# Side-chain replacements in a nanobody against a PqqD family protein

The target is a bacterial PqqD family protein.

Target sequence: MDFLDCCYQKDQSVVSRKIADEIILVPIRKNVGDLESIYTLDEIGAKIWELVDGKRKMKEIKNVLLEEFDVTEEQVVSDMKDFIGQLEVMGGIKLIVEK

Starting nanobody, numbered sequentially along the chain: QVQLQESGGGLVQPGGSLRLSCAASGFTFSKNYMYWVRQAPEKGLEWVSTILRSGDLTYYKDSVKGRFTVSRDNAKNTLYLQMNSLKPEDAAQYYCAKTKKRNLLTLIGDYYDLYRGQGTQVTVSS

Predicted starting complex, target first:
């Protein structure tokens, strides 16, 4: 399946908090041990996180990013793939498979 | 172009204090996470502290927690590191730094591909 046709939903294995103007993600999975890992999102990462809702395809999120930020399509798709991959590994999102 | 100029290093006795400053230019300081990193002669580059954009969130390597305080003044484009209770193992060249590329997701305590200044030397000896 092409990445831009994929749709993702947030998962409970990661909690998000907004402190001042920062968005912080904290994994809560016990299977990774007692890691106290704290991740921060830049403005683009924060926007992607906001837009992941189990309904939007990655193509739709890409189009929002291209309109709101001064980025090229090639760079934003590459950045989205890396970011989504990292969120999948930590368990923060999961792919929605339609039936 | 990114420019970072550290100052405030020097020779201090164990238990002493120093305050480092870093003047920044060539980028939007208030939109960037800032880092202090250090390097001792026989060691690689070591992360010391991270401060997020507003300055409200700060993080430290365990060995300096409680002794060092990072802060920033976004109006003056300046980063600070207050170092108290200095120990011989704190002796190093200290660098103010920022990442070269945008990172959508950053694990606190990691650093990659940094712009850094010339550094300022901190020496701790009796």
């Amino acid at each position: 399946m092409d990445f831009l046709d994929c749709c993702y939903q947030k998962d409970q294995s990661v909690v998000s908090r907004k402190i001042a103007d920062e968005i912080i993600l904290v994994p809560i999975r016990k299977n990774v041990g007692d890691l106290e890992s704290i991740y921060t999102l830049d403005e683009i990462g924060a926007k992607i996180w906001e837009l992941v809702d189990g309904k939007r395809k990655m193509k739709e999120i890409k189009n929002v990013l291209l309109e709101e930020f001064d980025v090229t399509e090639e760079q934003v798709v590459s950045d989205m793939k890396d970011f989504i991959g990292q969120l999948e590994v930590m368990g923060g999102i999961k792919l929605i498979v339609e039936k | 172009q990114v420019q970072l100029q550290e100052s405030g290093g020097g020779l201090v006795q164990p238990g002493g204090s120093l305050r480092l400053s870093c003047a920044a230019s060539g980028f939007t300081f208030s939109k960037n996470y800032m880092y202090w990193v250090r390097q001792a002669p026989e060691k690689g580059l070591e992360w010391v502290s991270t401060i997020l954009r507003s300055g409200d969130l700060t993080y430290y390597k365990d060995s300096v927690k409680g002794r060092f305080t990072v802060s920033r003044d976004n109006a003056k484009n300046t980063l600070y590191l207050q170092m108290n209770s200095l120990k011989p193992e704190d002796a190093a060249q200290y660098y103010c730094a920022k990442t070269k590329k945008r990172n959508l997701l950053t694990l606190i305590g990691d650093y990659y591909d940094l712009y850094r200044g010339q550094g300022t030397q901190v020496t701790v000896s009796s």

All structures and outcomes here come from computation rather than measurement.

## Candidate 1: L105I

L105I, in CDR3, likely favors complex formation. The leucine lies against a largely hydrophobic target patch formed by Y39, L41, F83, Q86 and M90, and isoleucine keeps all these partners except M90. Its β-branched shape may suit the site better, though the contacts alone do not explain the gain. L105I enters the baseline, the best design so far.

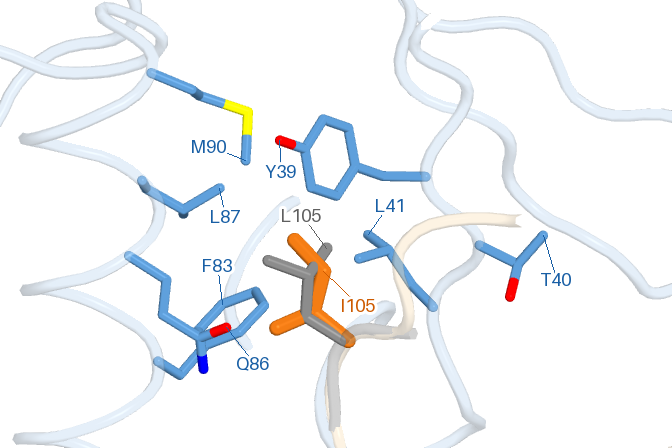
L105I near target Y39, L41, F83 and M90, with the old side chain in gray, the new one in orange and target residues in blue. Here and below, any dashes link polar atoms that lie close in one sampled model; the text goes by what most predictions agree on, which may be fewer bonds.

## Candidate 2: L107N

Under L107N, the interface is predicted to become weaker. The CDR3 leucine rests against target S37 and Y39. Asparagine keeps Y39 and hydrogen-bonds to the backbone of target E36, but leaves S37, while binder Y33 loses its bond to the backbone of target L41. The new bond apparently does not repay these losses, and L107 stays.

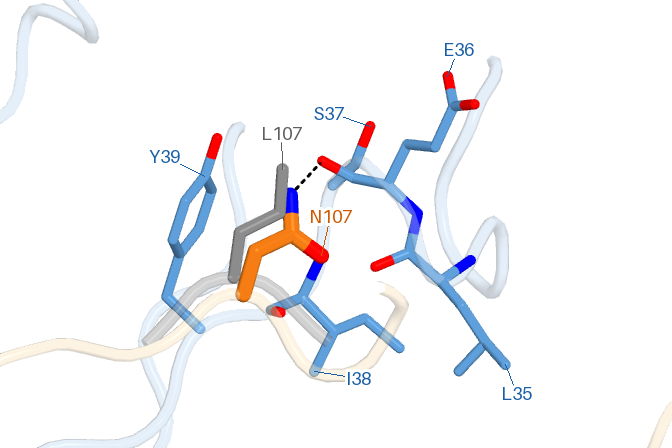
L107N beside target E36, S37 and Y39.

## Candidate 3: N103K

For the N103K variant, predicted affinity holds about steady. Both side chains only graze target D42 from CDR3, so the added positive charge seems to find no firm partner. The baseline is unchanged.

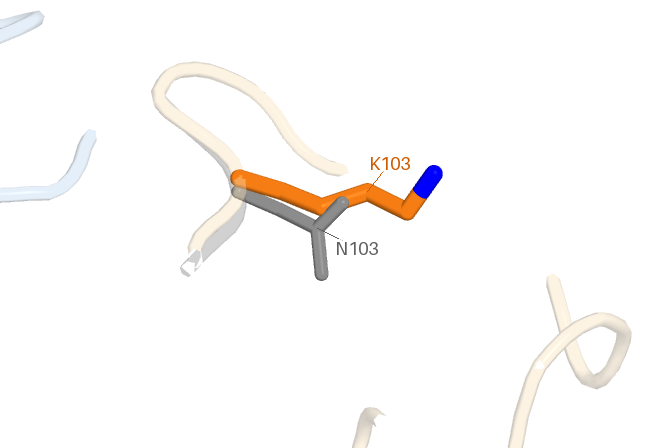
N103K, with no target residue near enough to be shown.

## Candidate 4: I108F

I108F is expected to make the nanobody bind far worse. This CDR3 isoleucine forms a backbone hydrogen bond with target I38 and packs against I38 and T40. With phenylalanine, the binder cannot be placed reliably, which suggests that a large, flat ring fits poorly where the two backbones meet. I108 stays.

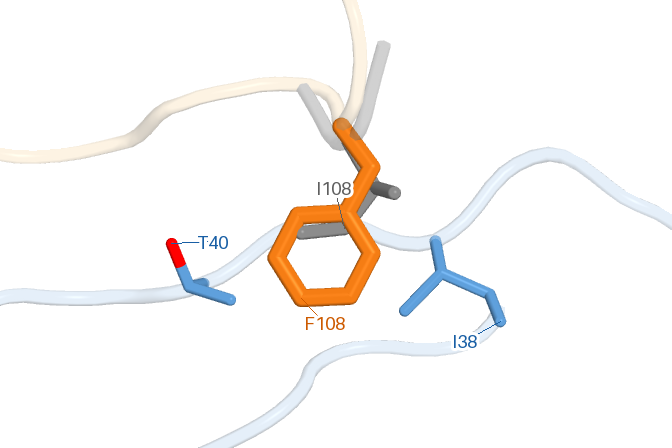
I108F beside target I38 and T40.

## Candidate 5: L104N

The computed effect of L104N is unfavorable for binding. The CDR3 leucine bonds through its backbone to target D42 and lies against the target's helical residues I44, G45, D79 and F83. Asparagine keeps that bond and adds another to D42, but gives up G45 and F83, and binder R102 loses contact with target I44. Nonpolar packing appears to be worth more here than an extra hydrogen bond. L104 stays.

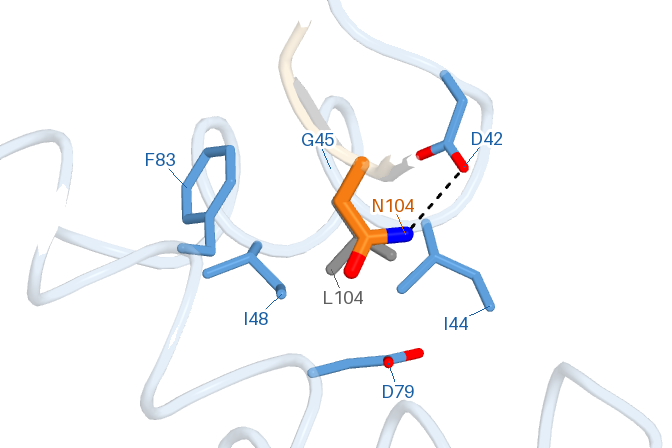
L104N among target D42, I44, G45, D79 and F83.

## Candidate 6: L104R

L104R likely disfavors complex formation, and by a wide margin. Target D42 and D79 might seem to invite a positive charge, yet no dependable binding arrangement emerges. Arginine may be a poor substitute for the compact leucine against target I44, G45 and F83. The baseline is retained.

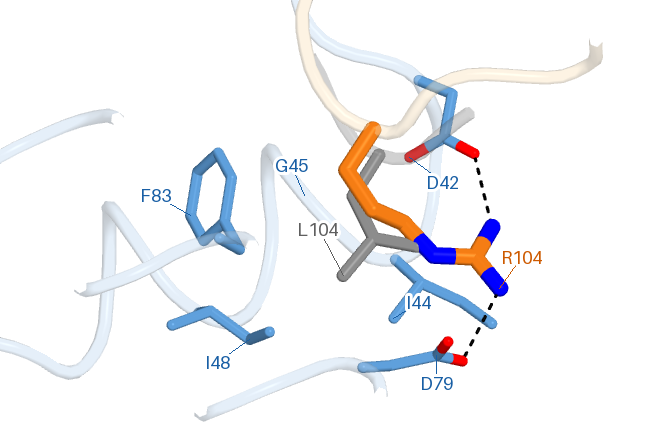
L104R near target D42, I44, D79 and F83.

## Candidate 7: R53N and R102V

Under R53N and R102V together, the modelled interface becomes weaker. In CDR2, R53 holds target E22 through a salt bridge, packing and a backbone hydrogen bond, whereas asparagine makes no lasting contact. In CDR3, valine at 102 trades target I44 for D79. Releasing E22 is a plausible cause, but the two effects cannot be separated. Neither replacement is kept.

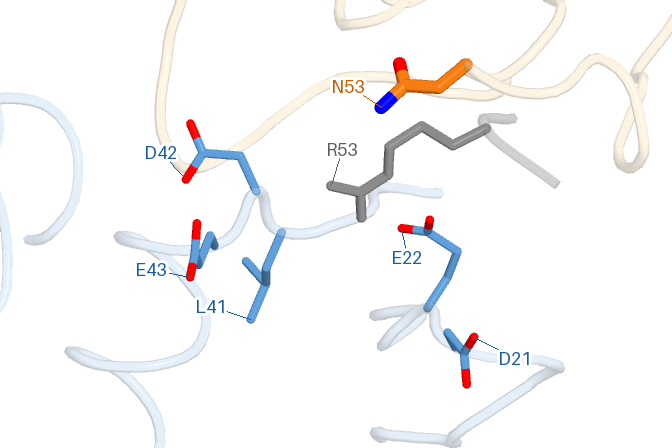
R53N near target D21, E22 and D42.

## Candidate 8: L52Y

For the L52Y variant, predicted affinity declines sharply. The CDR2 leucine sits against target E22 and T40, and with tyrosine the binder's position becomes uncertain. The space may be too tight for an aromatic ring. L52 stays.

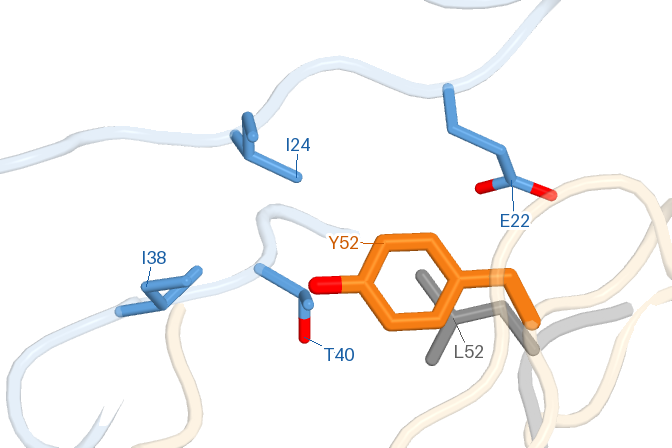
L52Y near target E22, I24, I38 and T40.

## Candidate 9: I108H

I108H is expected to make the nanobody bind much worse. Isoleucine packs against target I38 and T40, while histidine, like phenylalanine, yields no well-defined complex. Since rings of quite different polarity fare alike, the site probably prefers an aliphatic shape. The baseline keeps I108.

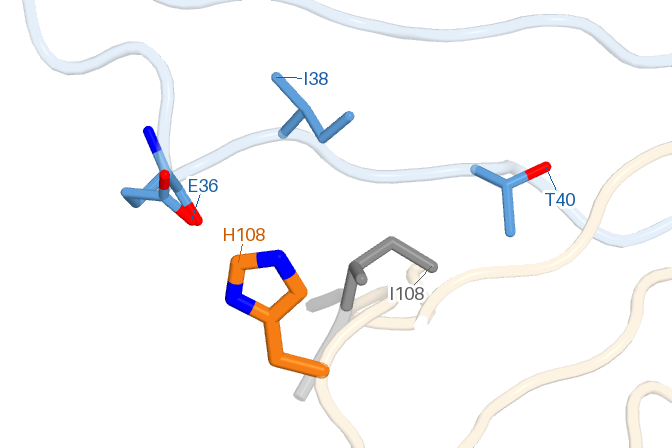
I108H near target E36, I38 and T40.

## Candidate 10: T106Y and L107R

The computed effect of T106Y with L107R is favorable for binding. In CDR3, tyrosine at 106 preserves threonine's backbone hydrogen bond with target T40. Arginine at 107 keeps leucine's packing against target S37 and Y39 and adds a hydrogen bond to S37. Elsewhere, binder K31 gains contact with target E43.

Unlike asparagine, arginine may be long enough to supply both the original packing and a polar bond, but neither replacement is tested alone, so the credit belongs to the pair. Both join L105I in the baseline.

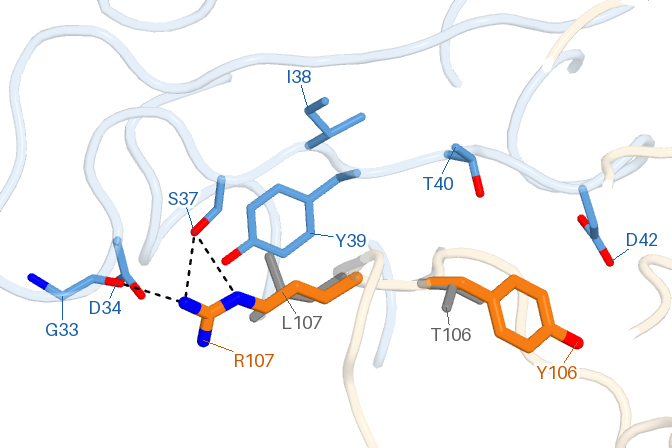
T106Y and L107R along target S37, I38, Y39 and T40.

## Candidate 11: Y33D

Y33D likely disfavors complex formation strongly. The CDR1 tyrosine packs against target T40 and hydrogen-bonds to both T40 and the backbone of L41. Aspartate loses these contacts and brings a negative charge close to target E22. The binder shifts, its K31 loses packing and a salt bridge with target E43, and its R53 loses the backbone bond to E22. Lost contacts and repulsion probably both contribute. Y33 stays.

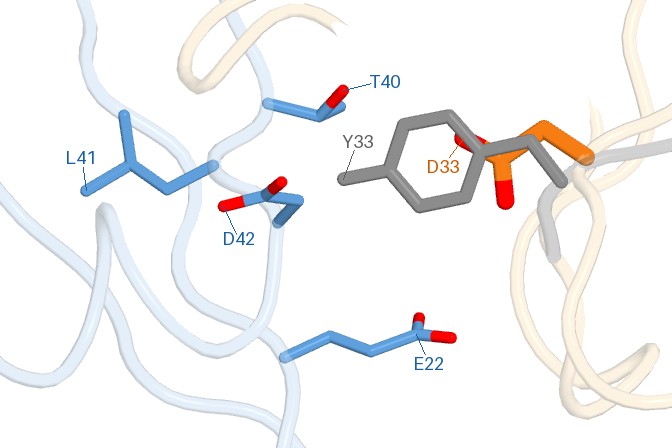
Y33D near target E22, T40 and L41.

## Candidate 12: I105W

Under I105W, the interface is predicted to weaken. Tryptophan retains isoleucine's contacts with target Y39, L41 and F83, reaches L25, L87 and M90, and packs and hydrogen-bonds with Q86. Binder Y33 also gains a bond to target E22. However, binder K31 and R53 lose contact with target E43 and D42, respectively. The bulky ring may enlarge its own footprint at the expense of the overall fit. I105 stays.

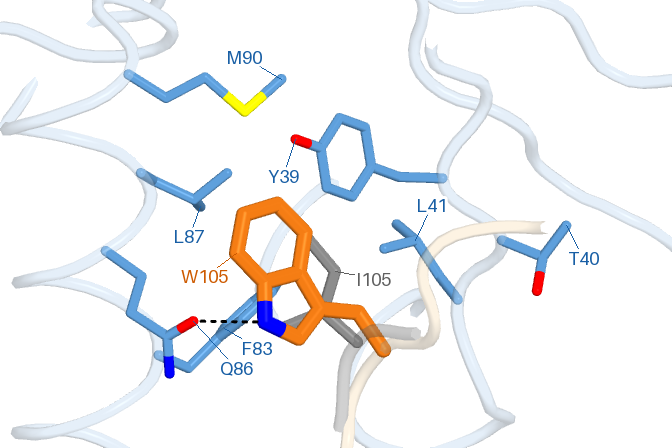
I105W among target Y39, L41, F83, Q86, L87 and M90.

## Candidate 13: R107K

For the R107K variant, predicted affinity is essentially unchanged. Lysine still lies against target Y39 but gives up arginine's packing and hydrogen bond with S37, and binder K31 no longer packs against target E43. The S37 bond therefore seems dispensable when a long, basic side chain covers Y39. The baseline keeps R107.

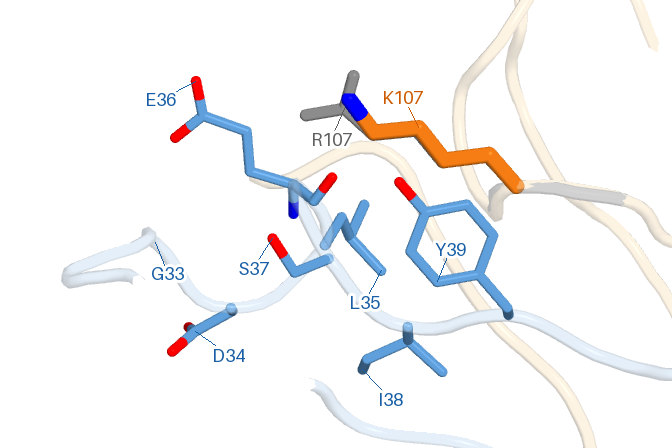
R107K beside target S37 and Y39.

## Candidate 14: Y33E and L104H

Y33E and L104H together are expected to make the nanobody bind worse. Glutamate at 33 only brushes target T40, without tyrosine's hydrogen bonds. Histidine at 104 keeps the backbone bond and most of leucine's packing, and adds hydrogen bonds to target D42 and D79, but loses G45. Either replacement could be responsible, and neither is kept.

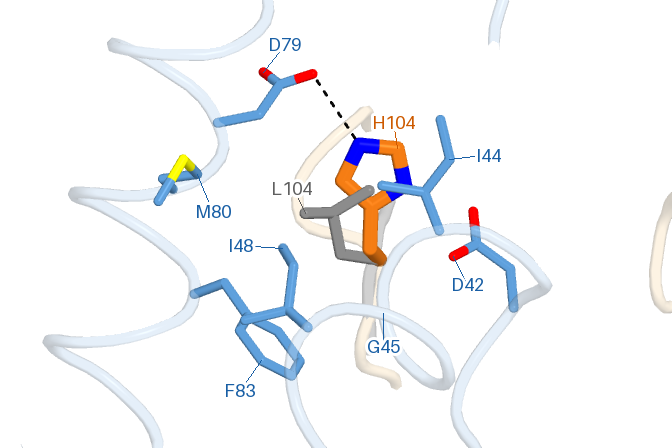
L104H among target D42, I44, D79 and F83.

## Candidate 15: Y59W

The computed effect of Y59W is unfavorable for binding. The CDR2 tyrosine touches target I38, and tryptophan extends to T40 as well. Binder L52 gains target I24, and binder R102 forms a salt bridge with target E43, but binder K31 and L57 lose target E43 and E22, respectively. This mixed exchange offers no clear explanation for the decline. Y59 stays.

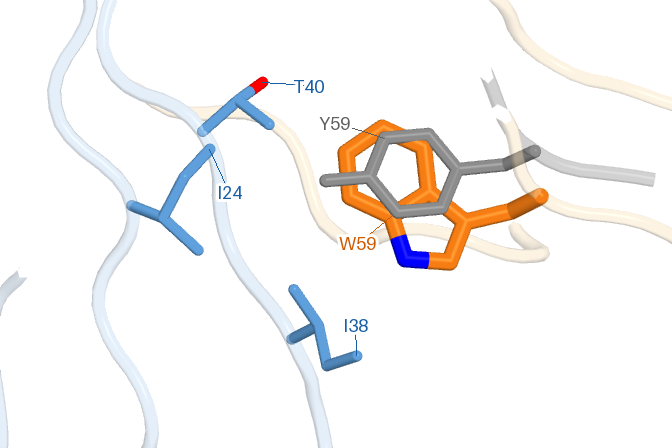
Y59W near target I24, I38 and T40.

## Candidate 16: R102K

R102K likely leaves complex formation largely unaffected. In this baseline, arginine only skims target D42, I44 and V71, and lysine lies just as loosely by D42 and E43. Exchanging one basic residue for another appears to matter little at so peripheral a position. R102 stays.

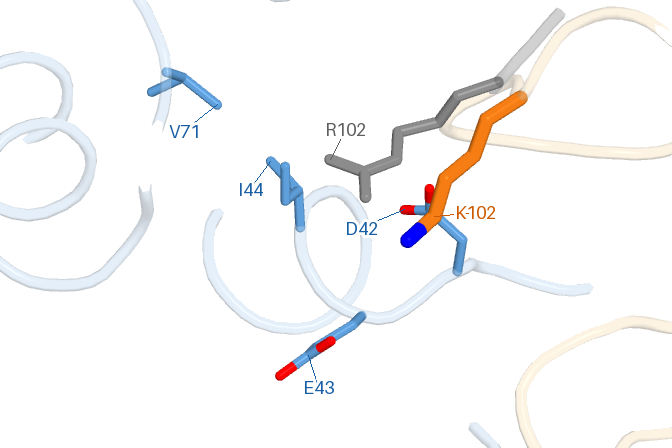
R102K near target D42, E43, I44 and V71.

## Candidate 17: L104R

Under L104R, now alongside Y106 and R107, the modelled interface becomes weaker. This time arginine can be placed: it keeps the backbone bond and forms salt bridges with target D42 and D79, but loses G45. Binder Y33 gains a bond to target E22, while binder R53 loses packing there and binder K31 releases target E43. Asparagine, histidine and arginine all add polar bonds and forfeit G45, suggesting that leucine's close nonpolar fit matters more. L104 stays.

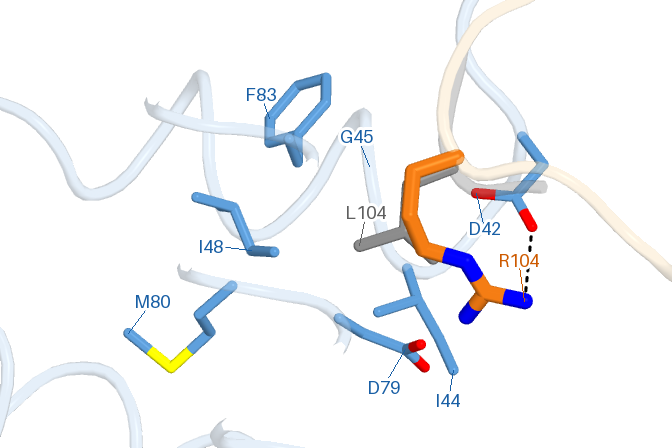
L104R among target D42, G45, D79 and F83.

## Candidate 18: Y111L

For the Y111L variant, predicted affinity improves. Neither residue at this CDR3 position makes a persistent contact with the target. Binder Y33 gains a hydrogen bond to target E22 and binder K31 releases target E43, but the same shifts accompany I105W and the second L104R candidate, so they do not explain the gain. An indirect effect on the loop's conformation is possible. Y111L enters the baseline.

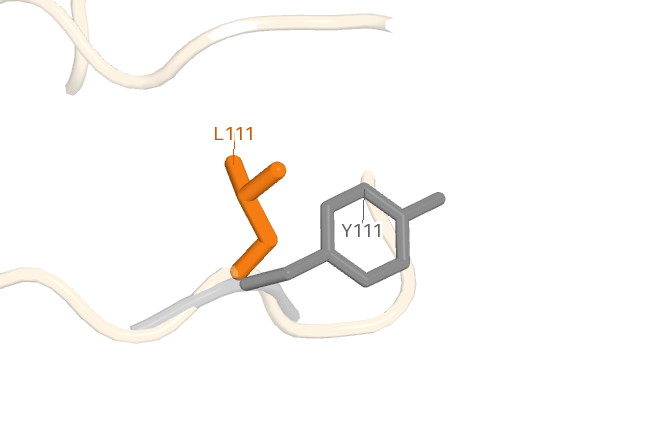
Y111L, with no target residue close enough to appear.

## The design with L105I, T106Y, L107R and Y111L

The best design overall carries these four replacements. It is predicted to bind far better than the starting nanobody, and its interface is modelled with confidence.

Final sequence: QVQLQESGGGLVQPGGSLRLSCAASGFTFSKNYMYWVRQAPEKGLEWVSTILRSGDLTYYKDSVKGRFTVSRDNAKNTLYLQMNSLKPEDAAQYYCAKTKKRNLIYRIGDLYDLYRGQGTQVTVSS

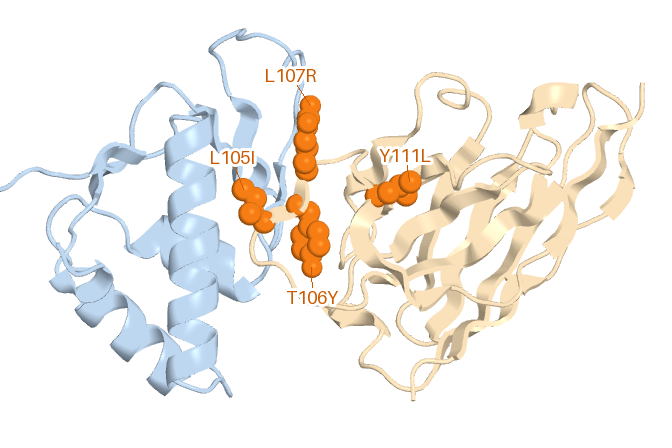
The whole final complex, with the target in pale blue, the binder in pale orange and the side chains changed by L105I, T106Y, L107R and Y111L as orange spheres.

## What this target wants from a binder

The predictions favor a CDR3 whose backbone at 104, 106 and 108 pairs with target D42, T40 and I38. Along this stretch they prefer medium-sized aliphatic side chains: leucine at 104 against target I44, G45 and F83, isoleucine at 105 against Y39, L41 and F83, and isoleucine at 108 against I38 and T40. With tyrosine at 106, either arginine or lysine suits binder position 107. Leucine is favored over tyrosine at 111, although it makes no steady contact, and lysine at 102 or 103 changes little.

In the other loops, the predictions favor keeping binder Y33 for its hydrogen bonds to target E22, T40 and L41, binder L52 and Y59 for their packing, and probably binder R53 for its salt bridge with target E22. Binder L57 also covers target I19, E22 and I24, though no candidate varies it.

The predictions disfavor aromatic rings at binder positions 52 and 108, tryptophan at 59 and 105, an acidic residue at 33, asparagine at 107, and polar or charged residues at 104. On this surface, extra contacts or hydrogen bonds are no assurance of better predicted binding when they displace a compact hydrophobic fit.